# Changing a minibinder against a Streptomyces anti-sigma factor antagonist

The starting design is a 74-residue minibinder that lays three helices against its target, an anti-sigma factor antagonist from Streptomyces. Nothing here is measured in a lab: every structure and every outcome is computed.

Target sequence: MPNLEVFTHHRPDITLMALSGEMDLASCPALEQATLVTPARRGTLHMDLSGVTFMDSSGVNLLLRLRRRLLADGGRLLVTGLREQPSDVLHVTGVDTLLDTDRTARLPAPRQP

Starting design: MNEDEQFKAVIEKLRKIMQREFKYFVEEEGMTPDQAMSHILAHSPEFNEAMREFRVVHPKMIKEEREAKERGEL

A model of the two together, with the target as the first chain:
Amino acid sequence: MPNLEVFTHHRPDITLMALSGEMDLASCPALEQATLVTPARRGTLHMDLSGVTFMDSSGVNLLLRLRRRLLADGGRLLVTGLREQPSDVLHVTGVDTLLDTDRTARLPAPRQP
Amino acid sequence: MNEDEQFKAVIEKLRKIMQREFKYFVEEEGMTPDQAMSHILAHSPEFNEAMREFRVVHPKMIKEEREAKERGEL
């Protein structure tokens, strides 16, 4: 069974969510629920996907919904640690061009206080 | 074609489907780029069939190799 574990760490301007497992139809509803209860008003939601081994269209669409919601609230989504398979899915959909990732975020948008 | 080549072919298939459908929904249906992407991800039968193929080729290759190694057959 695909499993997704979510670990959340709150900071004043950044909420870090570290993920481990698979982002698919089975796991994304619980992940989305977790993002709804994490207050990221005007701040950064930093999703660390370094433990994510697989992503499908449900996962990609979830990232789009999160981005839209966070931007509407004056915040932003930062995605880091993309492995080859999730990176490939984001690339073929073109969604990687919309996301702030560690490949394009060479500077300190993600603060490590 | 081996499974690595098949995986790469599925990636290219997904790119082609997305490019074609994105152009159609933006240019013919008047969607914004964001609307078109979300629509294709949620509703395109051709794209999602290719995504199911993508899932099988990539995780299946890793899983089969691991299971065969545990049985000592590979």

From the binder's first helix, Ile11 and Leu14 rest on target Val92, and Met18 on Thr93. The second helix sets Leu41 against target Ser57, Val60 and Asn61, and Met37 against target Gly94, Val95 and Leu98. Its Ser38 hydrogen-bonds to target Asn61, and its Asp34 pairs with target Arg68. The third helix reaches across target Phe54, Asp56, Ser57, Gln85, Val89 and Thr93. Each candidate is made from the current lead, the best design so far, and compared with it.

1. The L41A variant, set against the starting design, is predicted to bind more weakly. Binder Leu41 reaches from the second helix to target Ser57, Val60 and Asn61, and alanine is probably too short to fill that space. The variant cannot be placed reliably on the target, so its contacts are unknown. The starting design remains the current lead.

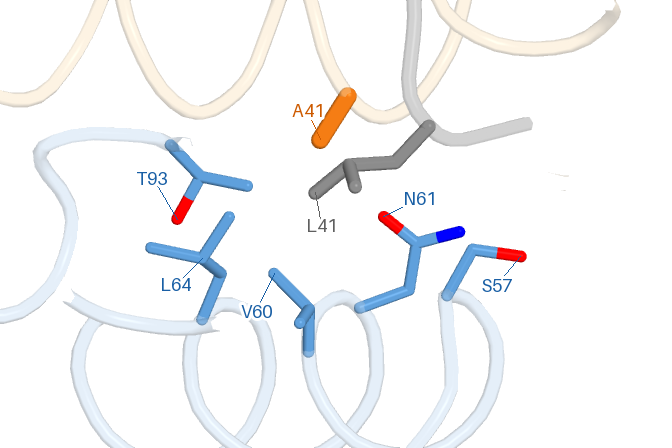
L41A is shown with the old side chain in gray, the new one in orange, and target residues including Ser57, Val60 and Asn61 in blue. Only one of the repeated predictions is pictured each time, with dashes for its possible hydrogen bonds; a bond that most other predictions lack is treated as absent in the text.

2. Relative to the current lead, M51H makes the design a poorer binder in the prediction. Met51, on the binder's third helix, lies against target Asp56, Ser57 and Val89. A rigid, polar ring may fit badly where flexible methionine sits, though the modelled complex is too uncertain to show this. Methionine stays.

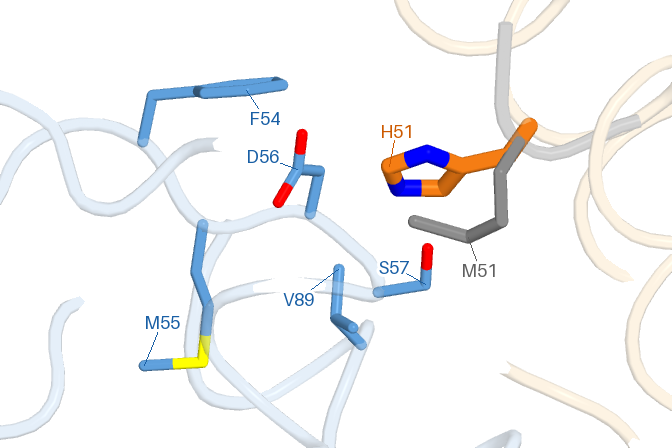
M51H, overlaid on the earlier design's pose, is shown near target Asp56, Ser57 and Val89.

3. If I11L is introduced, the predicted verdict for binding is improvement. Isoleucine and leucine both touch target Val92 from the first helix, so the contacts do not explain the gain. Moving the side chain's branch away from the backbone may ease the local fit. I11L is carried forward.

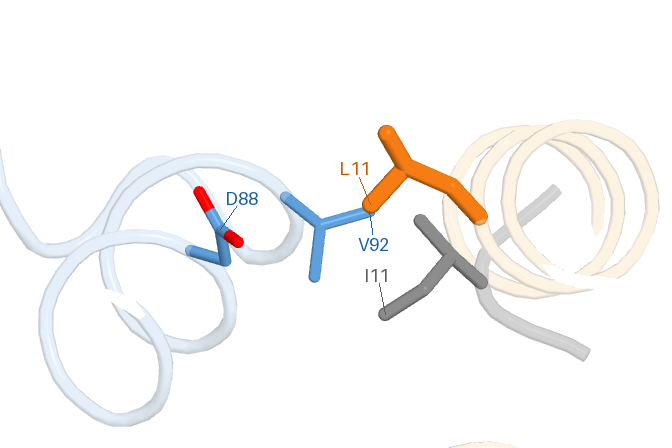
I11L is shown beside target Asp88 and Val92.

4. Set against the current lead, the A42L variant is a weaker predicted binder. Ala42, on the binder's second helix, only grazes target Asn61, whereas leucine presses against it. The added contact does not help, perhaps because a bulky hydrocarbon is a poor partner for a polar amide. Alanine is kept.

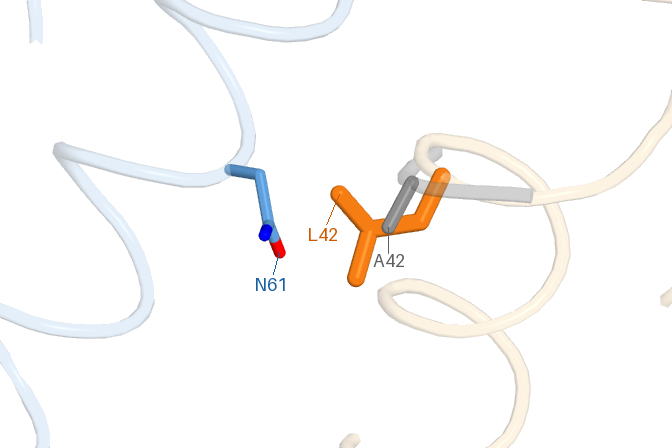
A42L is shown next to target Asn61.

5. Together, L11P and A42N make the design a far poorer predicted binder than the current lead. The old residues meet target Val92 and brush Asn61, respectively, while the variant has no dependable placement. Proline lacks the backbone amide hydrogen that a helix needs and may distort the first helix, but its effect cannot be separated from that of A42N. Both changes are dropped.

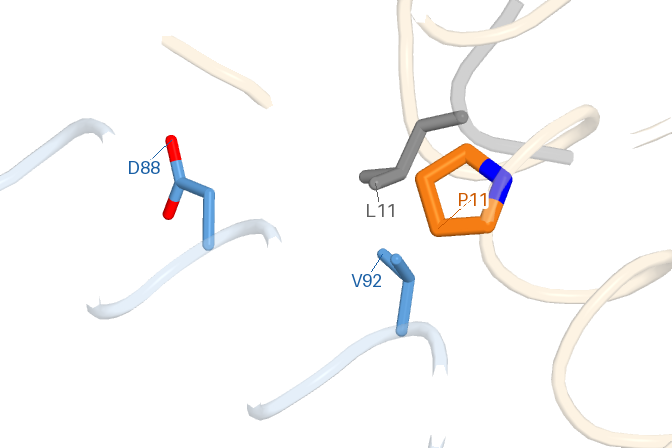
L11P is shown with target Asp88 and Val92.

6. With D4R introduced, the computed verdict is a large improvement. Asp4, early in the binder's first helix, has no lasting contact with the target, whereas arginine forms a salt bridge with target Glu84. Reversing the charge plausibly turns repulsion from an acidic patch into attraction. Elsewhere, binder Leu11 gains contact with target Asp88, and binder Arg55 pairs with target Asp24. D4R joins the current lead.

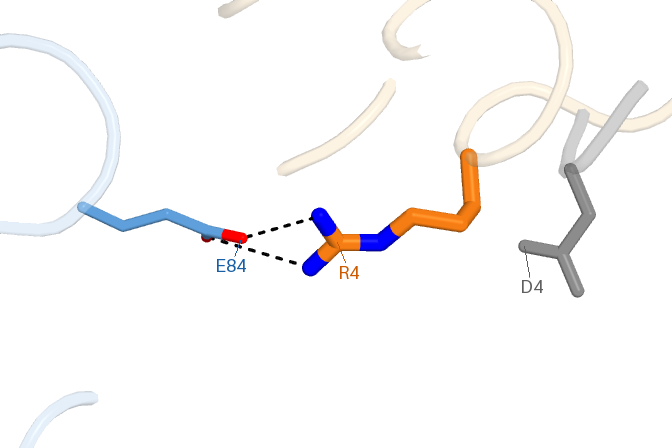
D4R is shown near target Glu84, with the old binder overlaid on the new pose.

7. The L41N variant is expected to bind far more weakly than the current lead. Leucine's seat on target Ser57, Val60 and Asn61 gives way to a complex too uncertain to read. Asparagine is similar in shape but polar, which suggests that this second-helix site needs nonpolar character as well as bulk. Leucine stays.

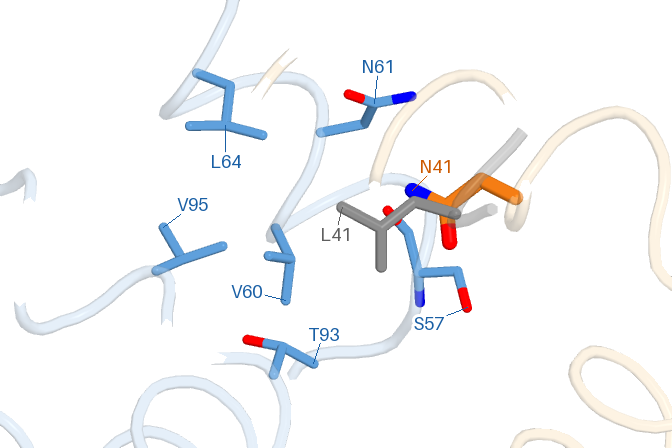
L41N, overlaid on the earlier design's pose, is shown among target Ser57, Val60, Asn61 and Leu64.

8. Relative to the current lead, F7Y with D34E makes a better predicted binder. On the first helix, Phe7 only skims target Glu84, Gln85 and Asp88, while tyrosine lies against Asp88 and hydrogen-bonds to it. On the second, the longer glutamate shifts the salt bridge from target Arg68 to Arg67. Binder Met37 loses touch with target Leu98. Either change could supply the gain, and both are carried forward.

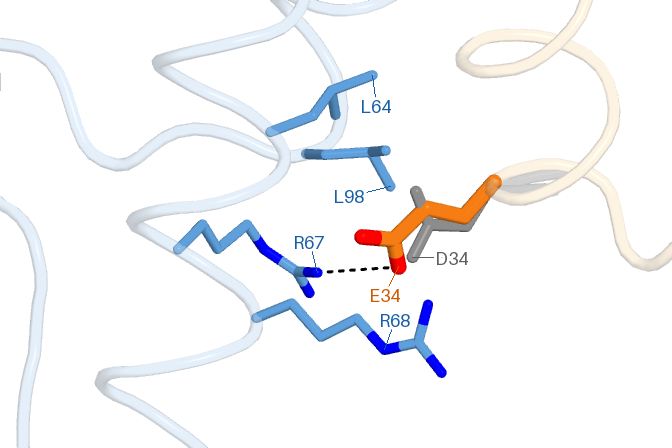
D34E is shown with target Leu64, Arg67, Arg68 and Leu98.

9. If L14K is introduced, the prediction is severe impairment. In the current lead, binder Leu14 only brushes target Val92, and lysine does the same, so these contacts do not account for the loss. Leucine may help hold the first helix against the binder's own core, where a charge would be costly. The change is discarded.

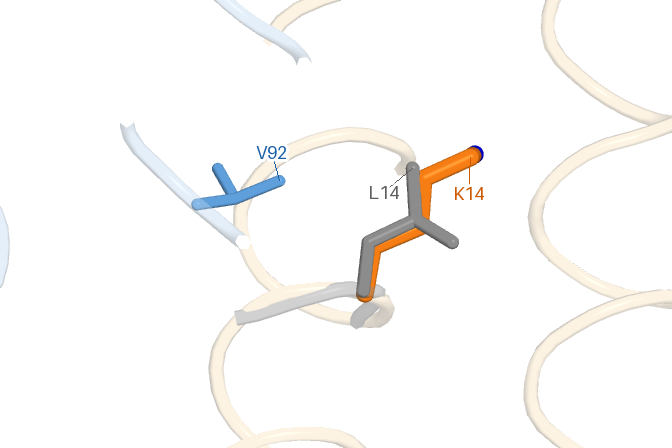
L14K is shown beside target Val92.

10. The variant with R15K and M18F, set against the current lead, is predicted to bind about equally well. Lysine rests on target Val92 as arginine does, and phenylalanine takes over methionine's contact with target Thr93. Both first-helix changes retain hydrocarbon surface, which may be all these contacts need. Neither is adopted.

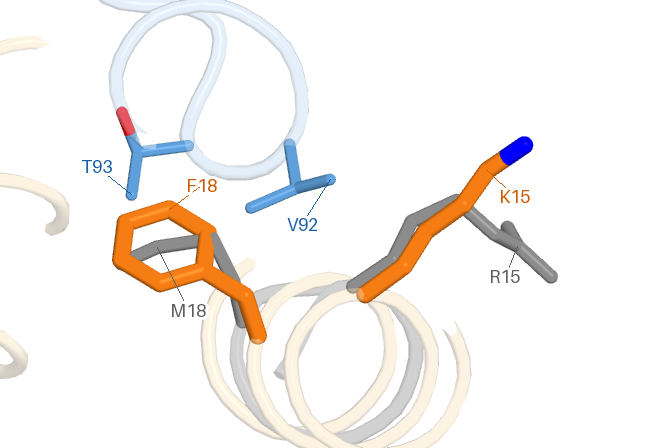
M18F and R15K are shown with target Val92 and Thr93.

11. Relative to the current lead, Y7N with E34Y makes a far poorer binder in the model. Asparagine gives up tyrosine's hold on target Asp88, while the new binder Tyr34 lies on target Leu64 and Arg68 instead of pairing with Arg67. Binder Arg55 also loses its salt bridges to target Glu22 and Asp24. These polar losses probably add up, but neither change can be blamed alone. Both are dropped.

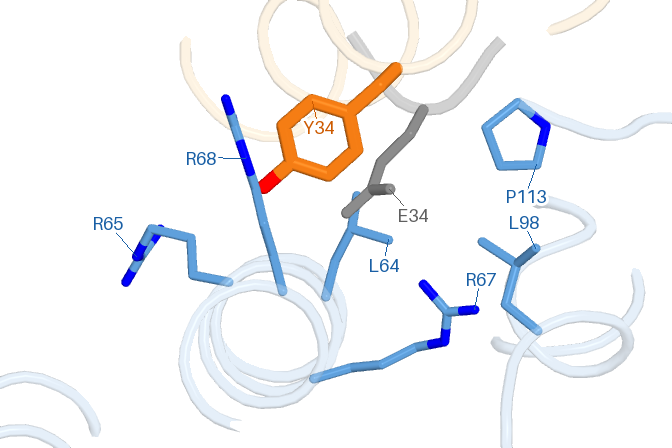
E34Y is shown near target Leu64, Arg67 and Arg68.

12. If R15K is introduced alone, predicted binding is essentially unchanged. Both side chains are positive, with long hydrocarbon stems, and both lean on target Val92. This also suggests that M18F is close to neutral in candidate 10. The current lead keeps Arg15.

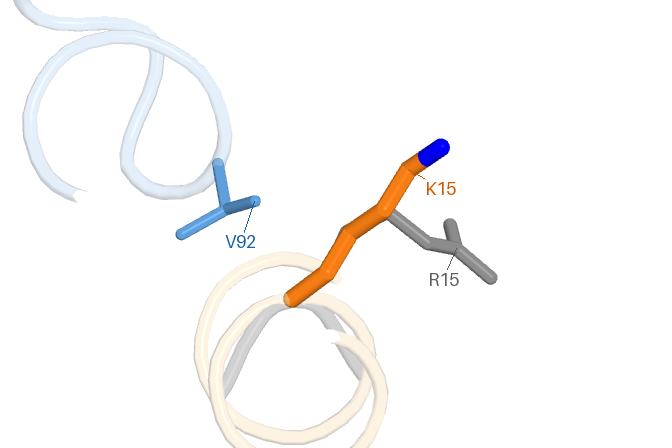
R15K is shown next to target Val92.

13. The H58F variant is computed to bind about as well as the current lead. From the third helix, either ring meets target Phe54 and Gln85, although the variant loses the contact between binder Phe54 and target Phe54. A flat ring seems sufficient here, with or without histidine's nitrogens. Histidine is retained.

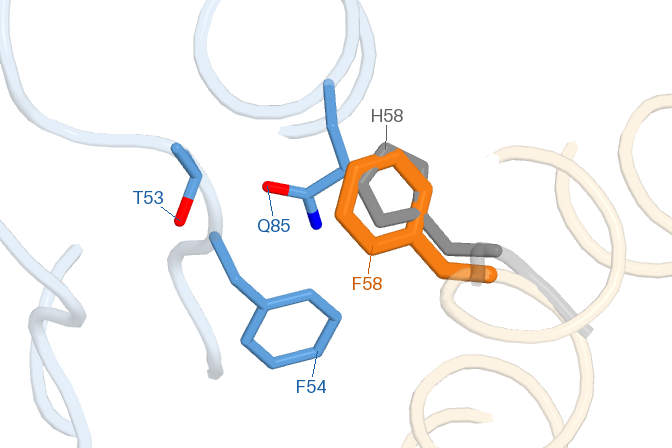
H58F is shown with target Thr53, Phe54 and Gln85.

14. Combining R4M and L41H makes the design a much poorer predicted binder than the current lead. Uncharged methionine loses the salt bridge to target Glu84. Histidine hydrogen-bonds to target Ser57 and still touches Val60, but trades Asn61 for Thr93. The lost charge pair and the polar ring in leucine's place could both contribute. Neither change is kept.

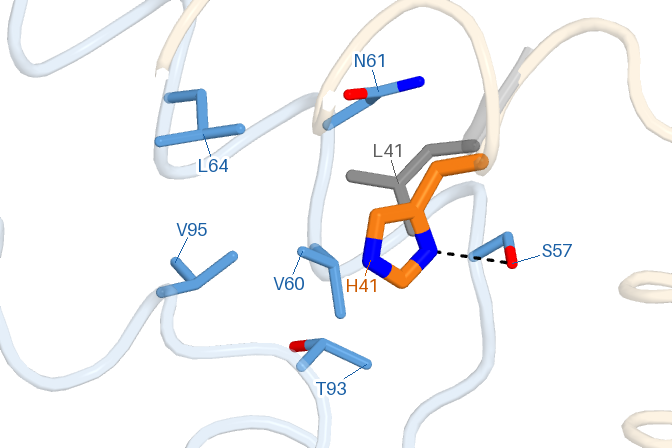
L41H is shown among target Ser57, Val60, Asn61 and Thr93.

15. With Y7Q introduced, the expected verdict for binding is impairment. Binder Tyr7 both lies against target Asp88 and hydrogen-bonds to it, whereas glutamine finds no stable partner. Glutamine can donate hydrogen bonds too, so the reach and rigidity of tyrosine's ring probably matter. Tyrosine stays.

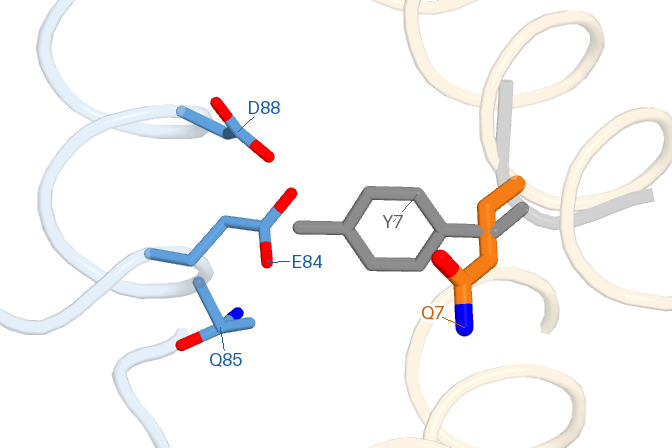
Y7Q is shown near target Glu84, Gln85 and Asp88.

16. The L11N variant, set against the current lead, is a roughly equivalent predicted binder. Leucine sits against target Asp88 and Val92, which asparagine hardly reaches, while binder Tyr7 picks up target Gln85. Although I11L helps in candidate 3, binder Arg4 and Tyr7 may now secure the first helix well enough for this position to matter less. Leucine is kept.

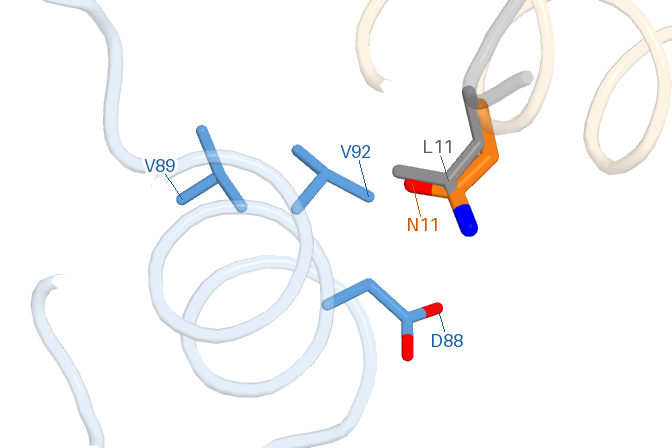
L11N is shown with target Asp88, Val89 and Val92.

17. Relative to the current lead, L41N with R55K makes a far poorer predicted binder. Asparagine keeps leucine's neighbors and hydrogen-bonds to target Ser57, but binder Ser38 loses a hydrogen bond to target Asn61. On the third helix, lysine pairs only with target Asp24, where arginine's broader charged group also engages Glu22. L41N is already very damaging alone, so the cost of R55K is unclear. Both are discarded.

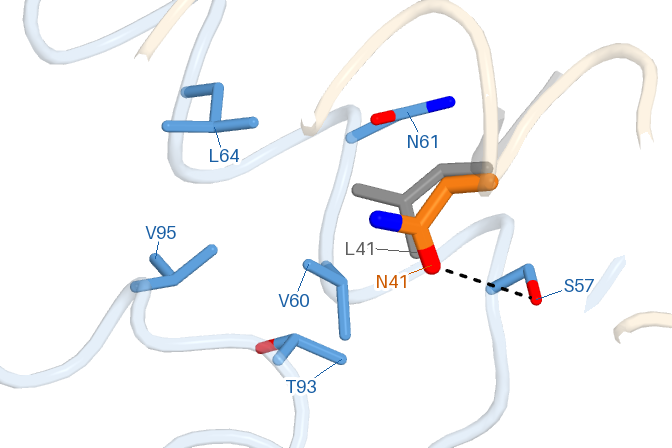
L41N is shown beside target Ser57, Val60 and Asn61.

18. If L41S is introduced, the modelled verdict is impaired binding. Leucine's fit against target Ser57, Val60 and Asn61 is replaced by a backbone hydrogen bond to Ser57, and binder Ser38 loses its backbone hydrogen bond to target Asn61. As with alanine, a small side chain probably leaves the site underfilled. The current lead is unchanged.

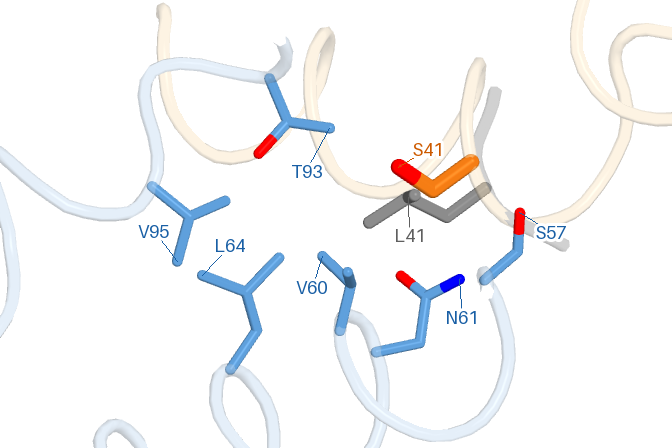
L41S is shown with target Ser57, Val60, Asn61 and Val95.

19. The M51N variant is predicted to bind more weakly than the current lead. Asparagine keeps methionine's contact with target Asp56 and adds a hydrogen bond to Ser57, but binder Asn48 loses its own bond to that serine. With M51H, this suggests that the site prefers a flexible, nonpolar side chain to a polar one. Methionine stays.

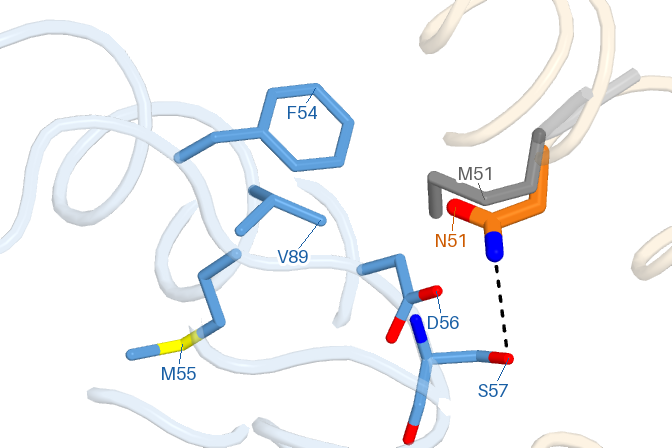
M51N is shown near target Asp56, Ser57 and Val89.

The best design overall is candidate 8, which carries D4R, F7Y, I11L and D34E. It is predicted to bind far better than the starting design, and its interface is modelled with confidence.

Final design: MNEREQYKAVLEKLRKIMQREFKYFVEEEGMTPEQAMSHILAHSPEFNEAMREFRVVHPKMIKEEREAKERGEL

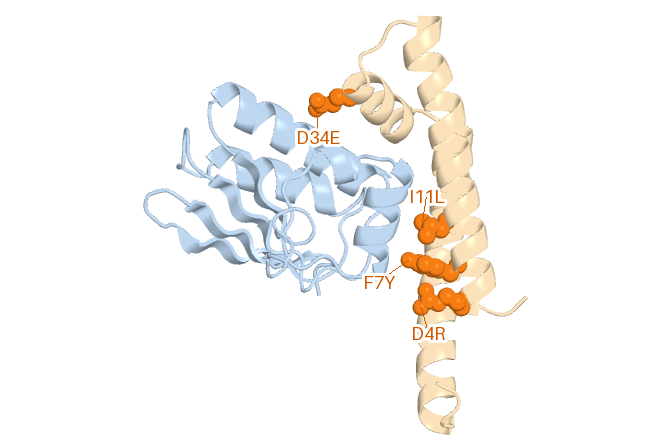
The whole final complex is shown with the target in pale blue, the binder in pale orange, and the side chains that differ from the start as orange spheres.

Against this target, the predictions favor nonpolar side chains over the stretch from target Asp56 to Asn61. Leucine at binder position 41 outperforms every replacement tried, and methionine at 51 outperforms histidine and asparagine. Around them, the predictions favor complementary polar groups, most clearly arginine at binder position 4, facing target Glu84, and tyrosine at 7, facing target Asp88. The best design also pairs its Glu34 with target Arg67 and its Arg55 with target Glu22 and Asp24, though neither position is tested alone.

There is more latitude at binder positions 15, 18 and 58, where similar side chains fare about equally. At 11, leucine is favored over isoleucine, yet asparagine is tolerated in the best design. The predictions argue against small or polar residues at 41, polar ones at 51, lysine at 14 and leucine at 42, and less directly against proline within the first helix. A new contact or hydrogen bond is not enough by itself, since several candidates gain one and still lose predicted binding.